Nineteen residues of a small binder against an IrrE-like domain, and what each change does

The surface this binder covers is a run of strands joined by a short loop. It has three characters: a greasy patch of aliphatic side chains with one phenylalanine, a cluster of aspartates beside it, and a polar loop with two lysines and a histidine. The target is an IrrE N-terminal-like domain-containing protein from a Clostridiales bacterium, and the stretch shown may be only one domain of it. The binder is a 65-residue minibinder made of four helices.

Target sequence: MTVLAEMYETAYLNDIVVDCVKLHKTASLSLMDDDGDCFIALDPYRLGSEQNEVLQIAHELGHCMTGSFYNRYSSLNCISQKEYRADKWAVHKLIPFSELQRAFSEGVVDRWELAERFAVTEAFMETALHVYRREGLLRD

Starting design: MLKEELKKLFKKYPDEVVEYIIEYALNHNLDELHKIFDELIEKYPGLEIAADRAIFIYLKHKRKK

Computed backbone of the complex, before any changes:
């Protein structure tokens, strides 16, 4: 099963509806309604690649799975905390720490090499390393 | 309710714009709603942020009916 299929399966198993729809600014959005149901919208035109589709779904699933939503009245600190929690979920899902450690033990240590190994962007790998450093699992 | 959610979302815009959006969301399909947002974004820079949220709310409400 592909990572992309795993992302859609995760949504399905958690009763999270994913819609493919045109968006005017972003490639993806998520929303939790008053009943606690979560929804994800993806714009196929803006996603650009299967790799980016995986990363966008994982990020939005992170919002849904952790309840990390905010509104226009939220402070910048609150927004930052909510985005971090969503990113942390996506990182743990796509780059499990044990697999990161295994890559290190095999001599894969540069950001570009790690990104290639895990089939993610270098930007996402940078986020992953930040998450694990913040969790105290990696040293600066 | 869809109408009330849209009123909140677009409250900083003129009332006639808000009623135009609501009329399309209640009585027209998604393609037609996209078209009016394409037009409104030209007139009101920044409206695209609210438009994406509105599309999402619209789809959620159509699904629950």
């Amino acid at each position: 099963m592909t990572v992309l299929a795993e992302m859609y399966e995760t949504a399905y198993l958690n009763d999270i509806v994913v819609d493919c729809v045109k968006l005017h600014k972003t490639a993806s959005l998520s929303l939790m309604d008053d009943d606690g149901d979560c929804f994800i919208a993806l714009d196929p035109y803006r996603l650009g690649s299967e790799q980016n589709e995986v990363l966008q779904i994982a990020h939005e699933l992170g919002h849904c799975m952790t309840g990390s939503f905010y509104n226009r009245y939220s402070s910048l600190n609150c927004i930052s905390q909510k985005e971090y929690r969503a990113d942390k979920w996506a990182v743990h899902k796509l780059i499990p720490f044990s697999e990161l450690q295994r890559a290190f033990s095999e001599g894969v240590v540069d950001r570009w090499e790690l990104a290639e190994r895990f089939a993610v962007t270098e930007a996402f790998m940078e986020t992953a390393l930040h998450v694990y450093r913040r969790e105290g699992l990696l040293r600066d | 309710m869809l109408k009330e959610e849209l009123k909140k979302l677009f409250k900083k815009y003129p009332d006639e714009v808000v009623e135009y959006i609501i009329e399309y969301a209640l009585n027209h399909n998604l393609d037609e709603l996209h078209k009016i947002f394409d037009e409104l974004i030209e007139k009101y820079p920044g409206l695209e942020i609210a438009a994406d949220r509105a599309i999402f709310i619209y789809l959620k409400h159509k699904r629950k009916k």

Everything that follows is computed: a structure prediction model's scoring of the interface, not a laboratory assay, decides each outcome, and the structures are models too.

In the starting model, helices 3 and 4 of the binder do most of the work. On helix 4, F56 sits on the target's greasy patch, touching L29, S30, L31, F39, I40 and A41, while L59 lies against D19 and V21. Farther along, R63 pairs with D19 and rests on V17, and K64 faces the aspartates D33, D35 and D37. D52 reaches the target's loop, where its side chain hydrogen-bonds to the backbone of H24, K25 and T26 and to the side chain of H24. E48 and I49 lie on K25. From helix 3, H34 covers K22, D38 pairs with K22 and hydrogen-bonds to H24, and I41 rests on H24. Only the binder's K11 looks out of place, with its positive charge close to the target's R72.

Should I to V at position 55 be made, recognition of the target is predicted to continue unaltered. The residue is on helix 4, where the isoleucine only grazes the target's V21, K22 and H24; the valine settles against V21. Around it, the binder's H34 gains a hydrogen bond to H24 and A51 comes to rest on H24, while D52 loses its side-chain bond to H24. Both residues are branched and greasy, which probably explains why so little changes. The working design keeps its isoleucine.

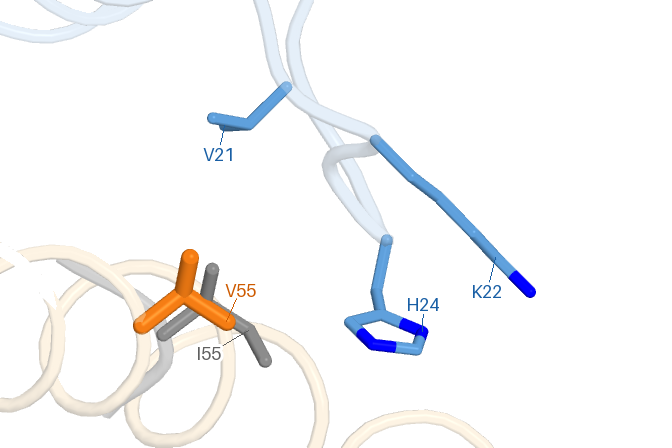
Close-up of I to V at position 55, with the old side chain in gray, the new one in orange and the target's V21, K22 and H24 in blue. The close-ups each come from a single predicted structure, whose polar contacts are dashed; only those that persist from model to model count as bonds in the text.

The next round pairs two mutations on helix 4, D to F at position 52 and F to Y at position 56, and the double mutant is predicted to bind the target more loosely. D52 is the residue bonded to the loop backbone, and F56 is the one on the greasy patch. The model does not place either new side chain with confidence, so there are no new contacts to compare. Phenylalanine cannot make the aspartate's hydrogen bonds, a likely part of the loss, but the round cannot divide the blame between the two. The working design stands.

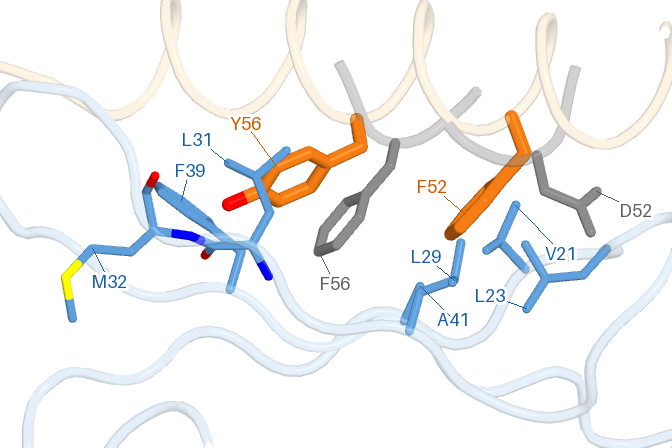
Close-up of D to F at position 52 and F to Y at position 56, laid onto the earlier design's pose, with the target's V21, L23, L29, L31, M32, F39 and A41.

Modeling suggests that, upon K to R at position 64, the binder retains its affinity for the target. This lysine, near the end of helix 4, faces three target aspartates, D33, D35 and D37. The arginine's own position is not predicted confidently, so its partners are unknown. Since both side chains are long and positively charged, an even result beside so much negative charge is unsurprising. The lysine stays.

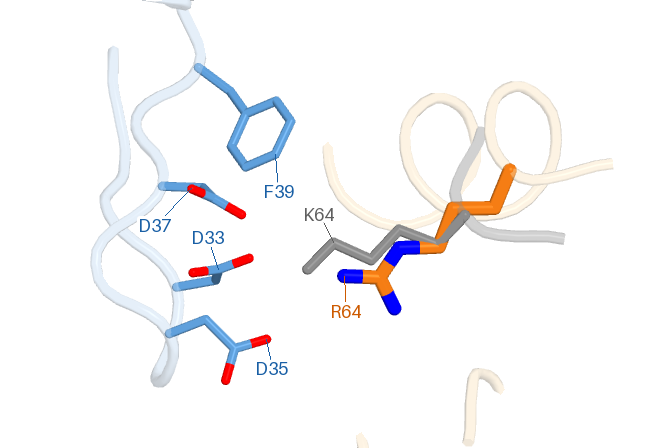
Close-up of K to R at position 64, with the target's D33, D35, D37 and F39.

Scoring R to Y at position 63 suggests poorer binding to the target. The arginine lies on V17 and forms a salt bridge with D19, both on the target's strands. The tyrosine has no reliable modelled position, but it carries no positive charge to offer D19, and that is the simplest explanation for the loss. The working design keeps R63.

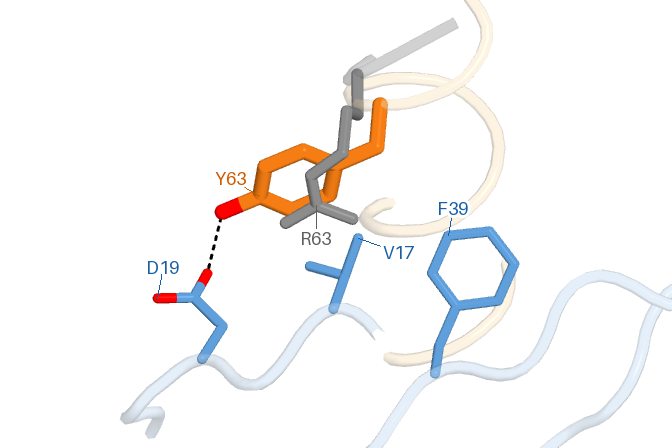
Close-up of R to Y at position 63, with the target's V17, D19 and F39.

Following D to Q at position 52, binding to the target is predicted to be reduced. The aspartate, in the middle of helix 4, touches L23 and H24 and hydrogen-bonds along the loop from H24 to T26. Glutamine can also form hydrogen bonds, but it is longer and uncharged, and the model does not settle on a place for it. The inference is that the loop wants the short, charged side chain, not just any polar one. D52 remains.

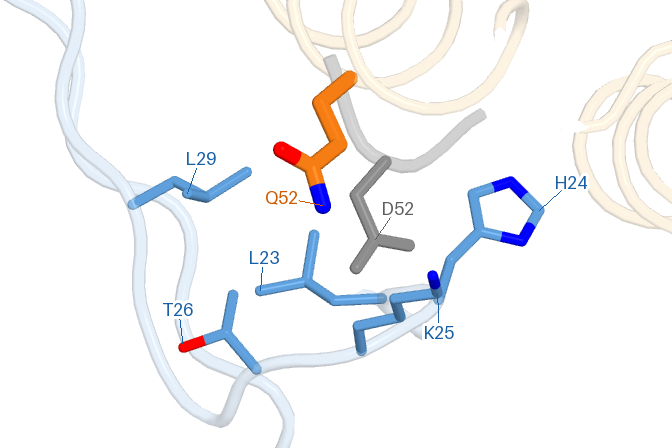
Close-up of D to Q at position 52, with the target's L23, H24, K25, T26 and L29.

Should D to K at position 52 be made, recognition of the target is expected to deteriorate. This is the same spot against the same loop, now with the charge reversed. Again the new side chain has no trustworthy placement. A long, positive lysine facing a stretch that already holds the target's K22 and K25 is likely to be unwelcome, and it cannot stand in for the compact acid. The working design is unchanged.

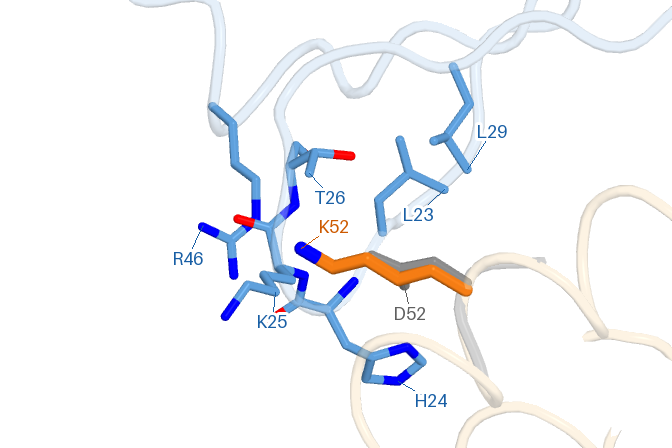
Close-up of D to K at position 52, laid onto the earlier design's pose, with the target's L23, H24, K25, T26, L29 and R46.

As for F to N at position 37, the binder carrying it is predicted to bind the target more loosely. F37 is on helix 3 and, in the working design, comes only just within reach of the target's H24. The asparagine is not confidently placed. So slight a contact does not explain the loss by itself; all that can be said is that a large aromatic side chain has given way to a small polar one. The phenylalanine is kept.

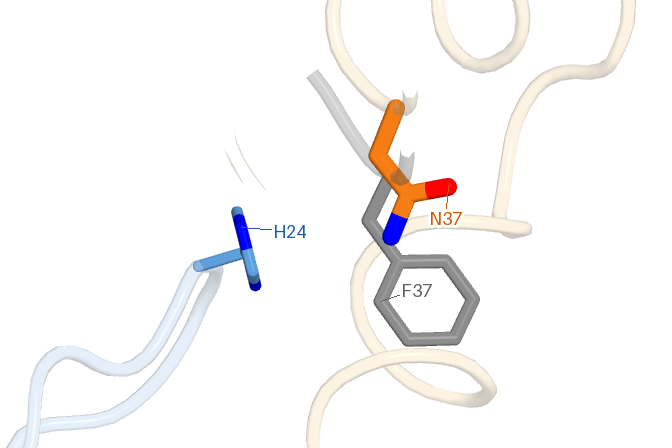
Close-up of F to N at position 37, laid onto the earlier design's pose, with the target's H24.

Modeling suggests that, upon H to N at position 34, the binder gains affinity for the target. The histidine, on helix 3, lies against K22 alone. The asparagine keeps K22, adds contact with H24 and hydrogen-bonds to it. Nearby, L30 now reaches V21 and A51 touches H24, though D52 gives up its side-chain bond to H24, L59 its contact with V21 and K60 its contact with F39. A smaller polar side chain probably suits this part of the loop better. The working design now carries N34.

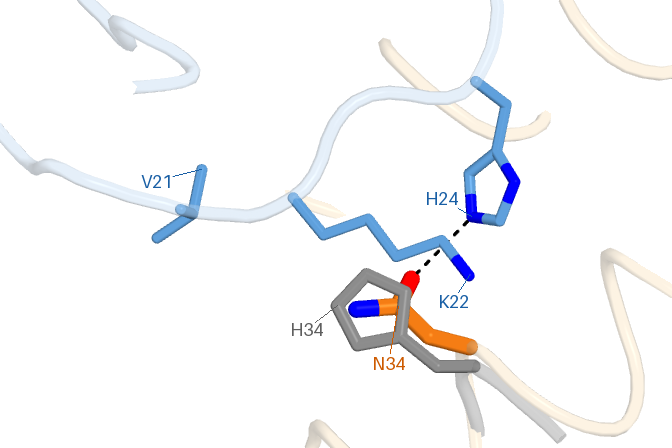
Close-up of H to N at position 34, with the target's V21, K22 and H24.

Two mutations come together on helix 4 in the following round, D to Q at position 52 and L to F at position 59, and scoring suggests much poorer binding to the target. D52 still holds the loop, through the backbone of H24 and K25, and L59 rests on D19. Neither replacement is modelled with confidence. Glutamine at position 52 was already unfavorable by itself in the earlier background, so it probably contributes here; how much the bulkier phenylalanine adds is not known. Both mutations are dropped.

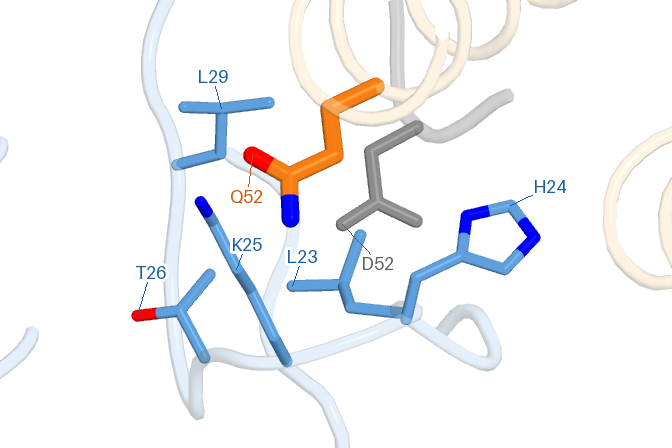
Close-up of D to Q at position 52, with the target's L23, H24, K25, T26 and L29.

Following R to K at position 63, binding to the target is predicted to be reduced. The arginine's partner is D19, and lysine would bring the same positive charge, yet the model finds no dependable position for it. Charge alone therefore does not account for what arginine does here. Its larger head group, with more ways to hydrogen-bond, may be what matters, and tyrosine lacks that as well. R63 stays.

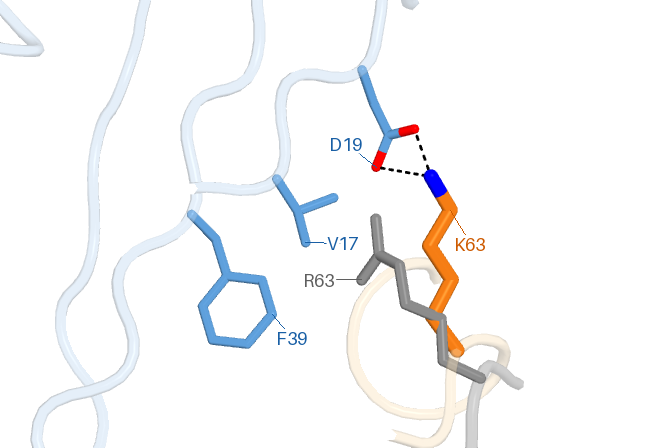
Close-up of R to K at position 63, with the target's V17, D19 and F39.

Should E to D at position 48 and I to E at position 49 be made together, recognition of the target is predicted to improve. Both residues begin helix 4, beside the loop. The shorter acid at position 48 touches H24 and K25 just as the glutamate did. At position 49 the isoleucine merely lay on K25, whereas the glutamate forms a salt bridge with it. That new pairing of opposite charges is the plausible source of the gain, but the two mutations were not separated, so neither can claim it. Both go forward, and the working design now has D48 and E49.

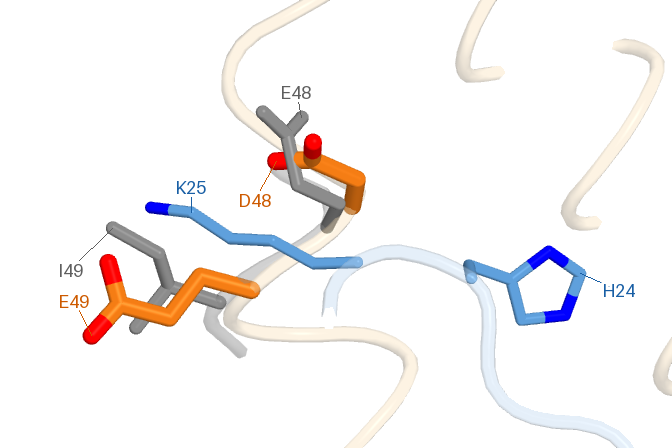
Close-up of E to D at position 48 and I to E at position 49, with the target's H24 and K25.

As for F to I at position 56, the resulting binder is predicted to bind the target much more tightly. The isoleucine touches the same six target residues as the phenylalanine did: L29, S30, L31, F39, I40 and A41. Elsewhere, I55 now reaches L23, and K64 gains a salt bridge with D37 and contact with F39, while K60 loses its salt bridge with D33. The list of neighbors hardly explains so large an effect; a smaller, branched side chain may simply fit this greasy patch better than a flat ring. I56 joins the working design.

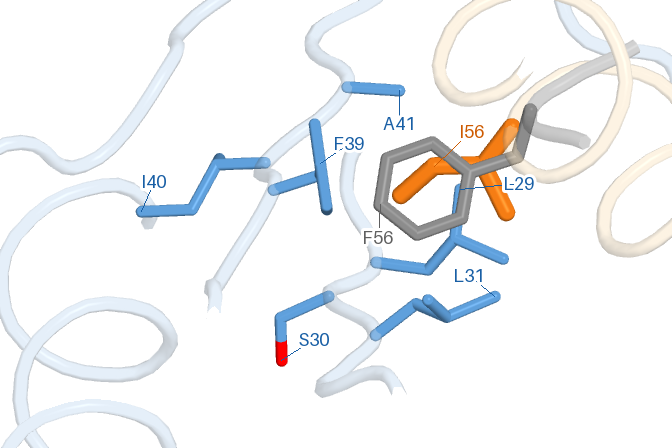
Close-up of F to I at position 56, with the target's L29, S30, L31, F39, I40 and A41.

Modeling suggests that, upon K to E at position 8 and I to V at position 22, the binder retains its affinity for the target. K8, on helix 1, meets the target's R72 only through its own backbone. The glutamate forms a salt bridge with R72 instead, but K11 also moves its like charge close to that arginine, which may offset the benefit. Position 22, on helix 2, has no steady contact with the target before or after. Neither mutation is carried forward.

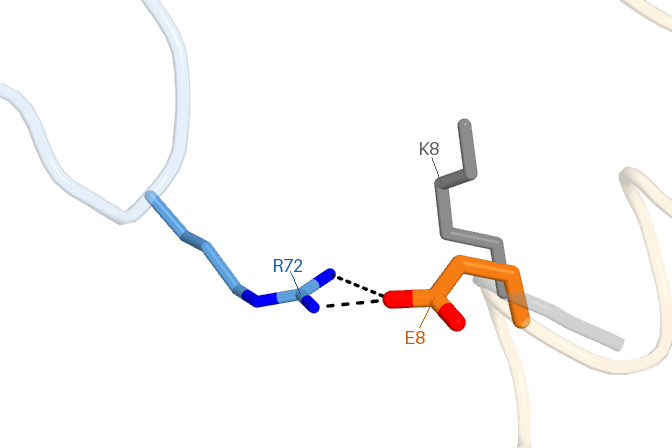
Close-up of K to E at position 8, with the target's R72.

Scoring I to V at position 41 suggests unchanged binding to the target. On helix 3, the isoleucine rests on H24, and so does the valine. The binder's N34 shifts a little, gaining a side-chain hydrogen bond to the backbone of K22 and losing its packing against H24. One methylene group fewer on a branched, greasy side chain seems to matter little here. The isoleucine remains.

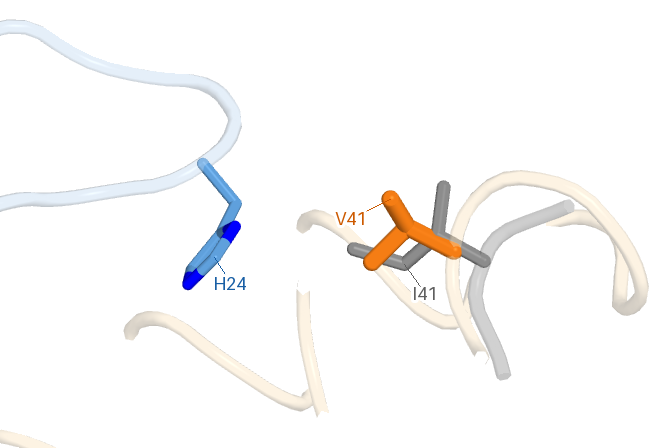
Close-up of I to V at position 41, with the target's H24.

Following N to F at position 34, binding to the target is predicted to be reduced. The phenylalanine covers K22, L23 and H24, more of the loop than the asparagine touched, but its only hydrogen bond to H24 comes from its backbone. D38 loses both its salt bridge with K22 and its bond to H24, and L30 leaves V21. K12 also moves onto R72, like charge against like, while D52 regains a bond to H24. The likely lesson is that extra greasy contact does not repay lost polar contacts on this loop. N34 stays.

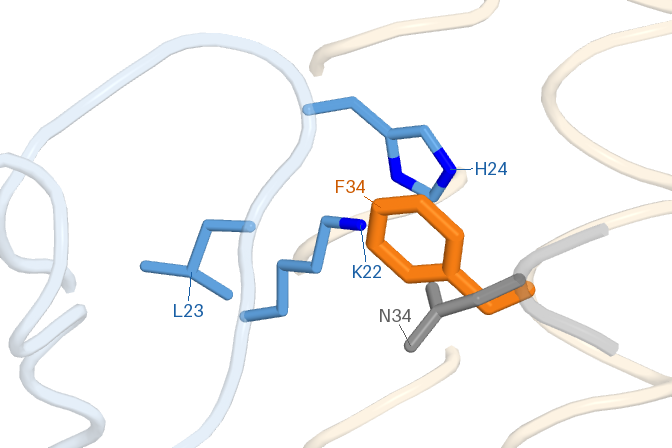
Close-up of N to F at position 34, with the target's K22, L23 and H24.

Should I to V at position 55 be made in the present working design, recognition of the target is again expected to continue unaltered. The surroundings have changed since this mutation was first tried, and the isoleucine now lies on L23. The valine does the same. As before, the two side chains are probably too alike to tell apart at this spot. The isoleucine is retained.

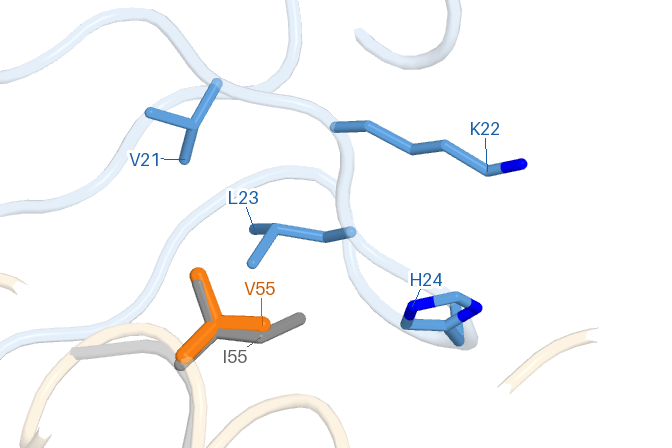
Close-up of I to V at position 55, with the target's V21, K22, L23 and H24.

As for K to E at position 8, now without a partner, the binder is predicted to bind the target just like the working design. The backbone hydrogen bond to R72 survives, and the glutamate adds a hydrogen bond to the target's Y73. This time the model shows no salt bridge with R72. A contact at the rim of the interface may count for little, whichever charge the side chain carries. The working design keeps K8.

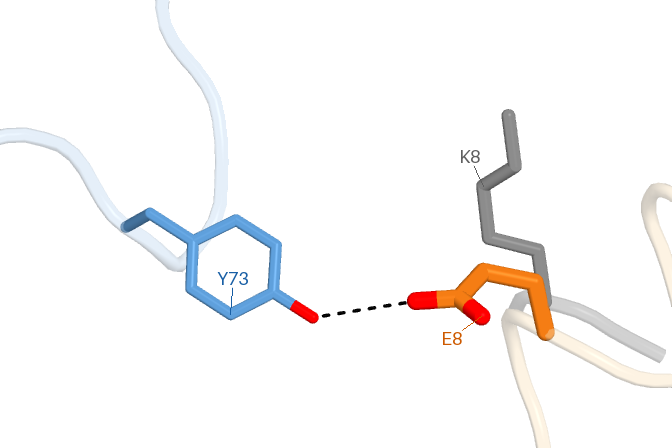
Close-up of K to E at position 8, with the target's Y73.

Modeling suggests that, upon K to R at position 60, the binder retains its affinity for the target. The lysine, on helix 4, lies along F39. The arginine spreads further, touching L31 and D33 as well as F39, yet the extra contact brings no predicted gain. Both side chains are long and positive, which probably makes them interchangeable here. The lysine is kept.

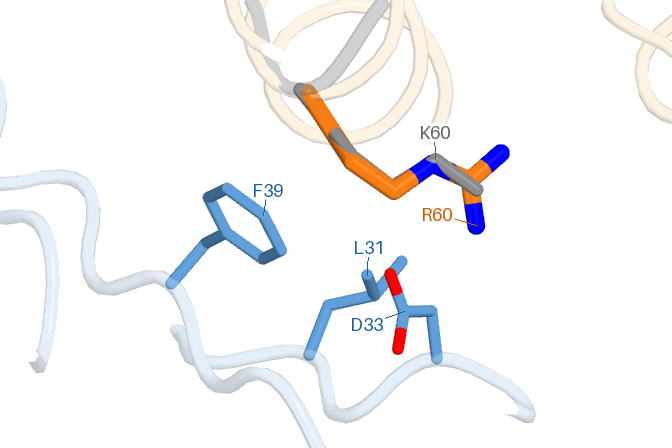
Close-up of K to R at position 60, with the target's L31, D33 and F39.

Scoring F to N at position 37 in this later background suggests far poorer binding to the target. The phenylalanine now rests properly on H24, and the asparagine is modelled touching H24 too. N34 loses its packing on H24 and D52 its contact with K25, while D52 gains a bond to H24 and I55 reaches V21. These exchanges look too modest for so large a drop. Losing a big aromatic side chain is the common factor with the earlier attempt, but the contacts do not show why it costs so much. F37 stays.

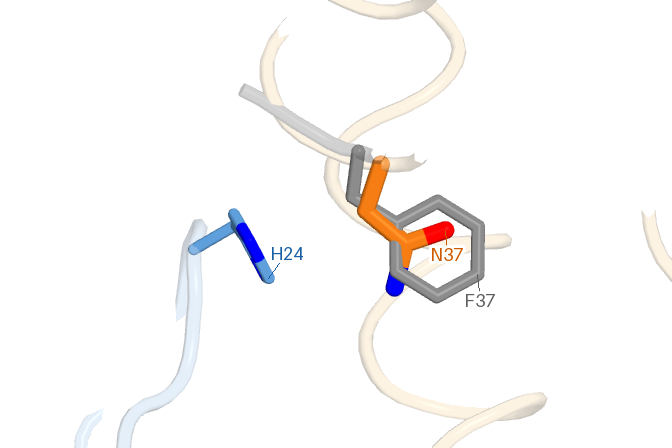
Close-up of F to N at position 37, with the target's H24.

The overall best is therefore the design that came out of the F to I round at position 56. It differs from the start by H to N at position 34, E to D at position 48, I to E at position 49 and F to I at position 56, and it is predicted to bind far better than the starting design, through an interface that is modelled with confidence.

Final design: MLKEELKKLFKKYPDEVVEYIIEYALNHNLDELNKIFDELIEKYPGLDEAADRAIIIYLKHKRKK

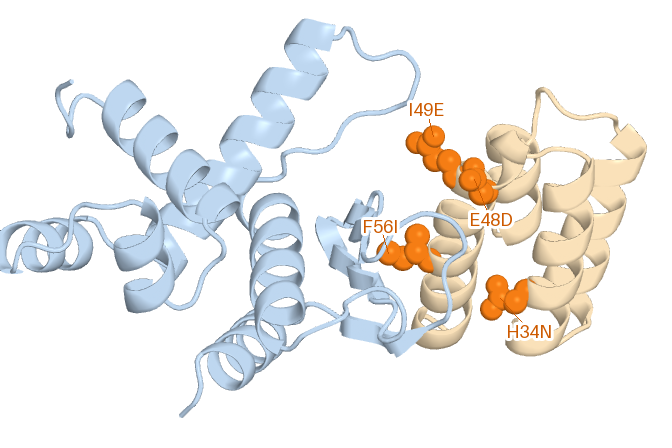
The whole final complex, with the target in pale blue, the binder in pale orange and the side chains that differ from the start shown as orange spheres.

What does this target want from a binder? The predictions favor treating its surface as three neighborhoods. The loop from K22 to T26 rewards compact polar and acidic side chains. Aspartate at position 52 is the clearest case: glutamine and lysine each do worse there, and every combination that removes the aspartate does worse too. At position 34, asparagine is favored over both histidine and phenylalanine. Acids at positions 48 and 49 suit the ground near K25, although they were only tried as a pair, so the credit remains shared. D38, paired with K22 and H24, was never varied, but its contacts fit the same pattern.

The greasy patch around L29, L31, F39, I40 and A41 favors isoleucine over phenylalanine at position 56. Tyrosine there was tried only alongside the loss of D52, so it remains unjudged, as does phenylalanine at position 59.

The aspartates call for positive charge, but not equally strictly everywhere. Opposite D19, position 63 favors arginine specifically, with lysine and tyrosine both falling short. At positions 60 and 64, lysine and arginine appear interchangeable.

Position 37 should keep its phenylalanine: asparagine hurts in both backgrounds, for reasons the contacts leave open. Positions 41 and 55 accept isoleucine or valine alike, and position 8 tolerates either charge, so changes there are predicted to gain little. What the predictions advise against is replacing D52, trimming F37 to a small polar residue, giving up the arginine at position 63, or trading the polar contacts at position 34 for greasy bulk.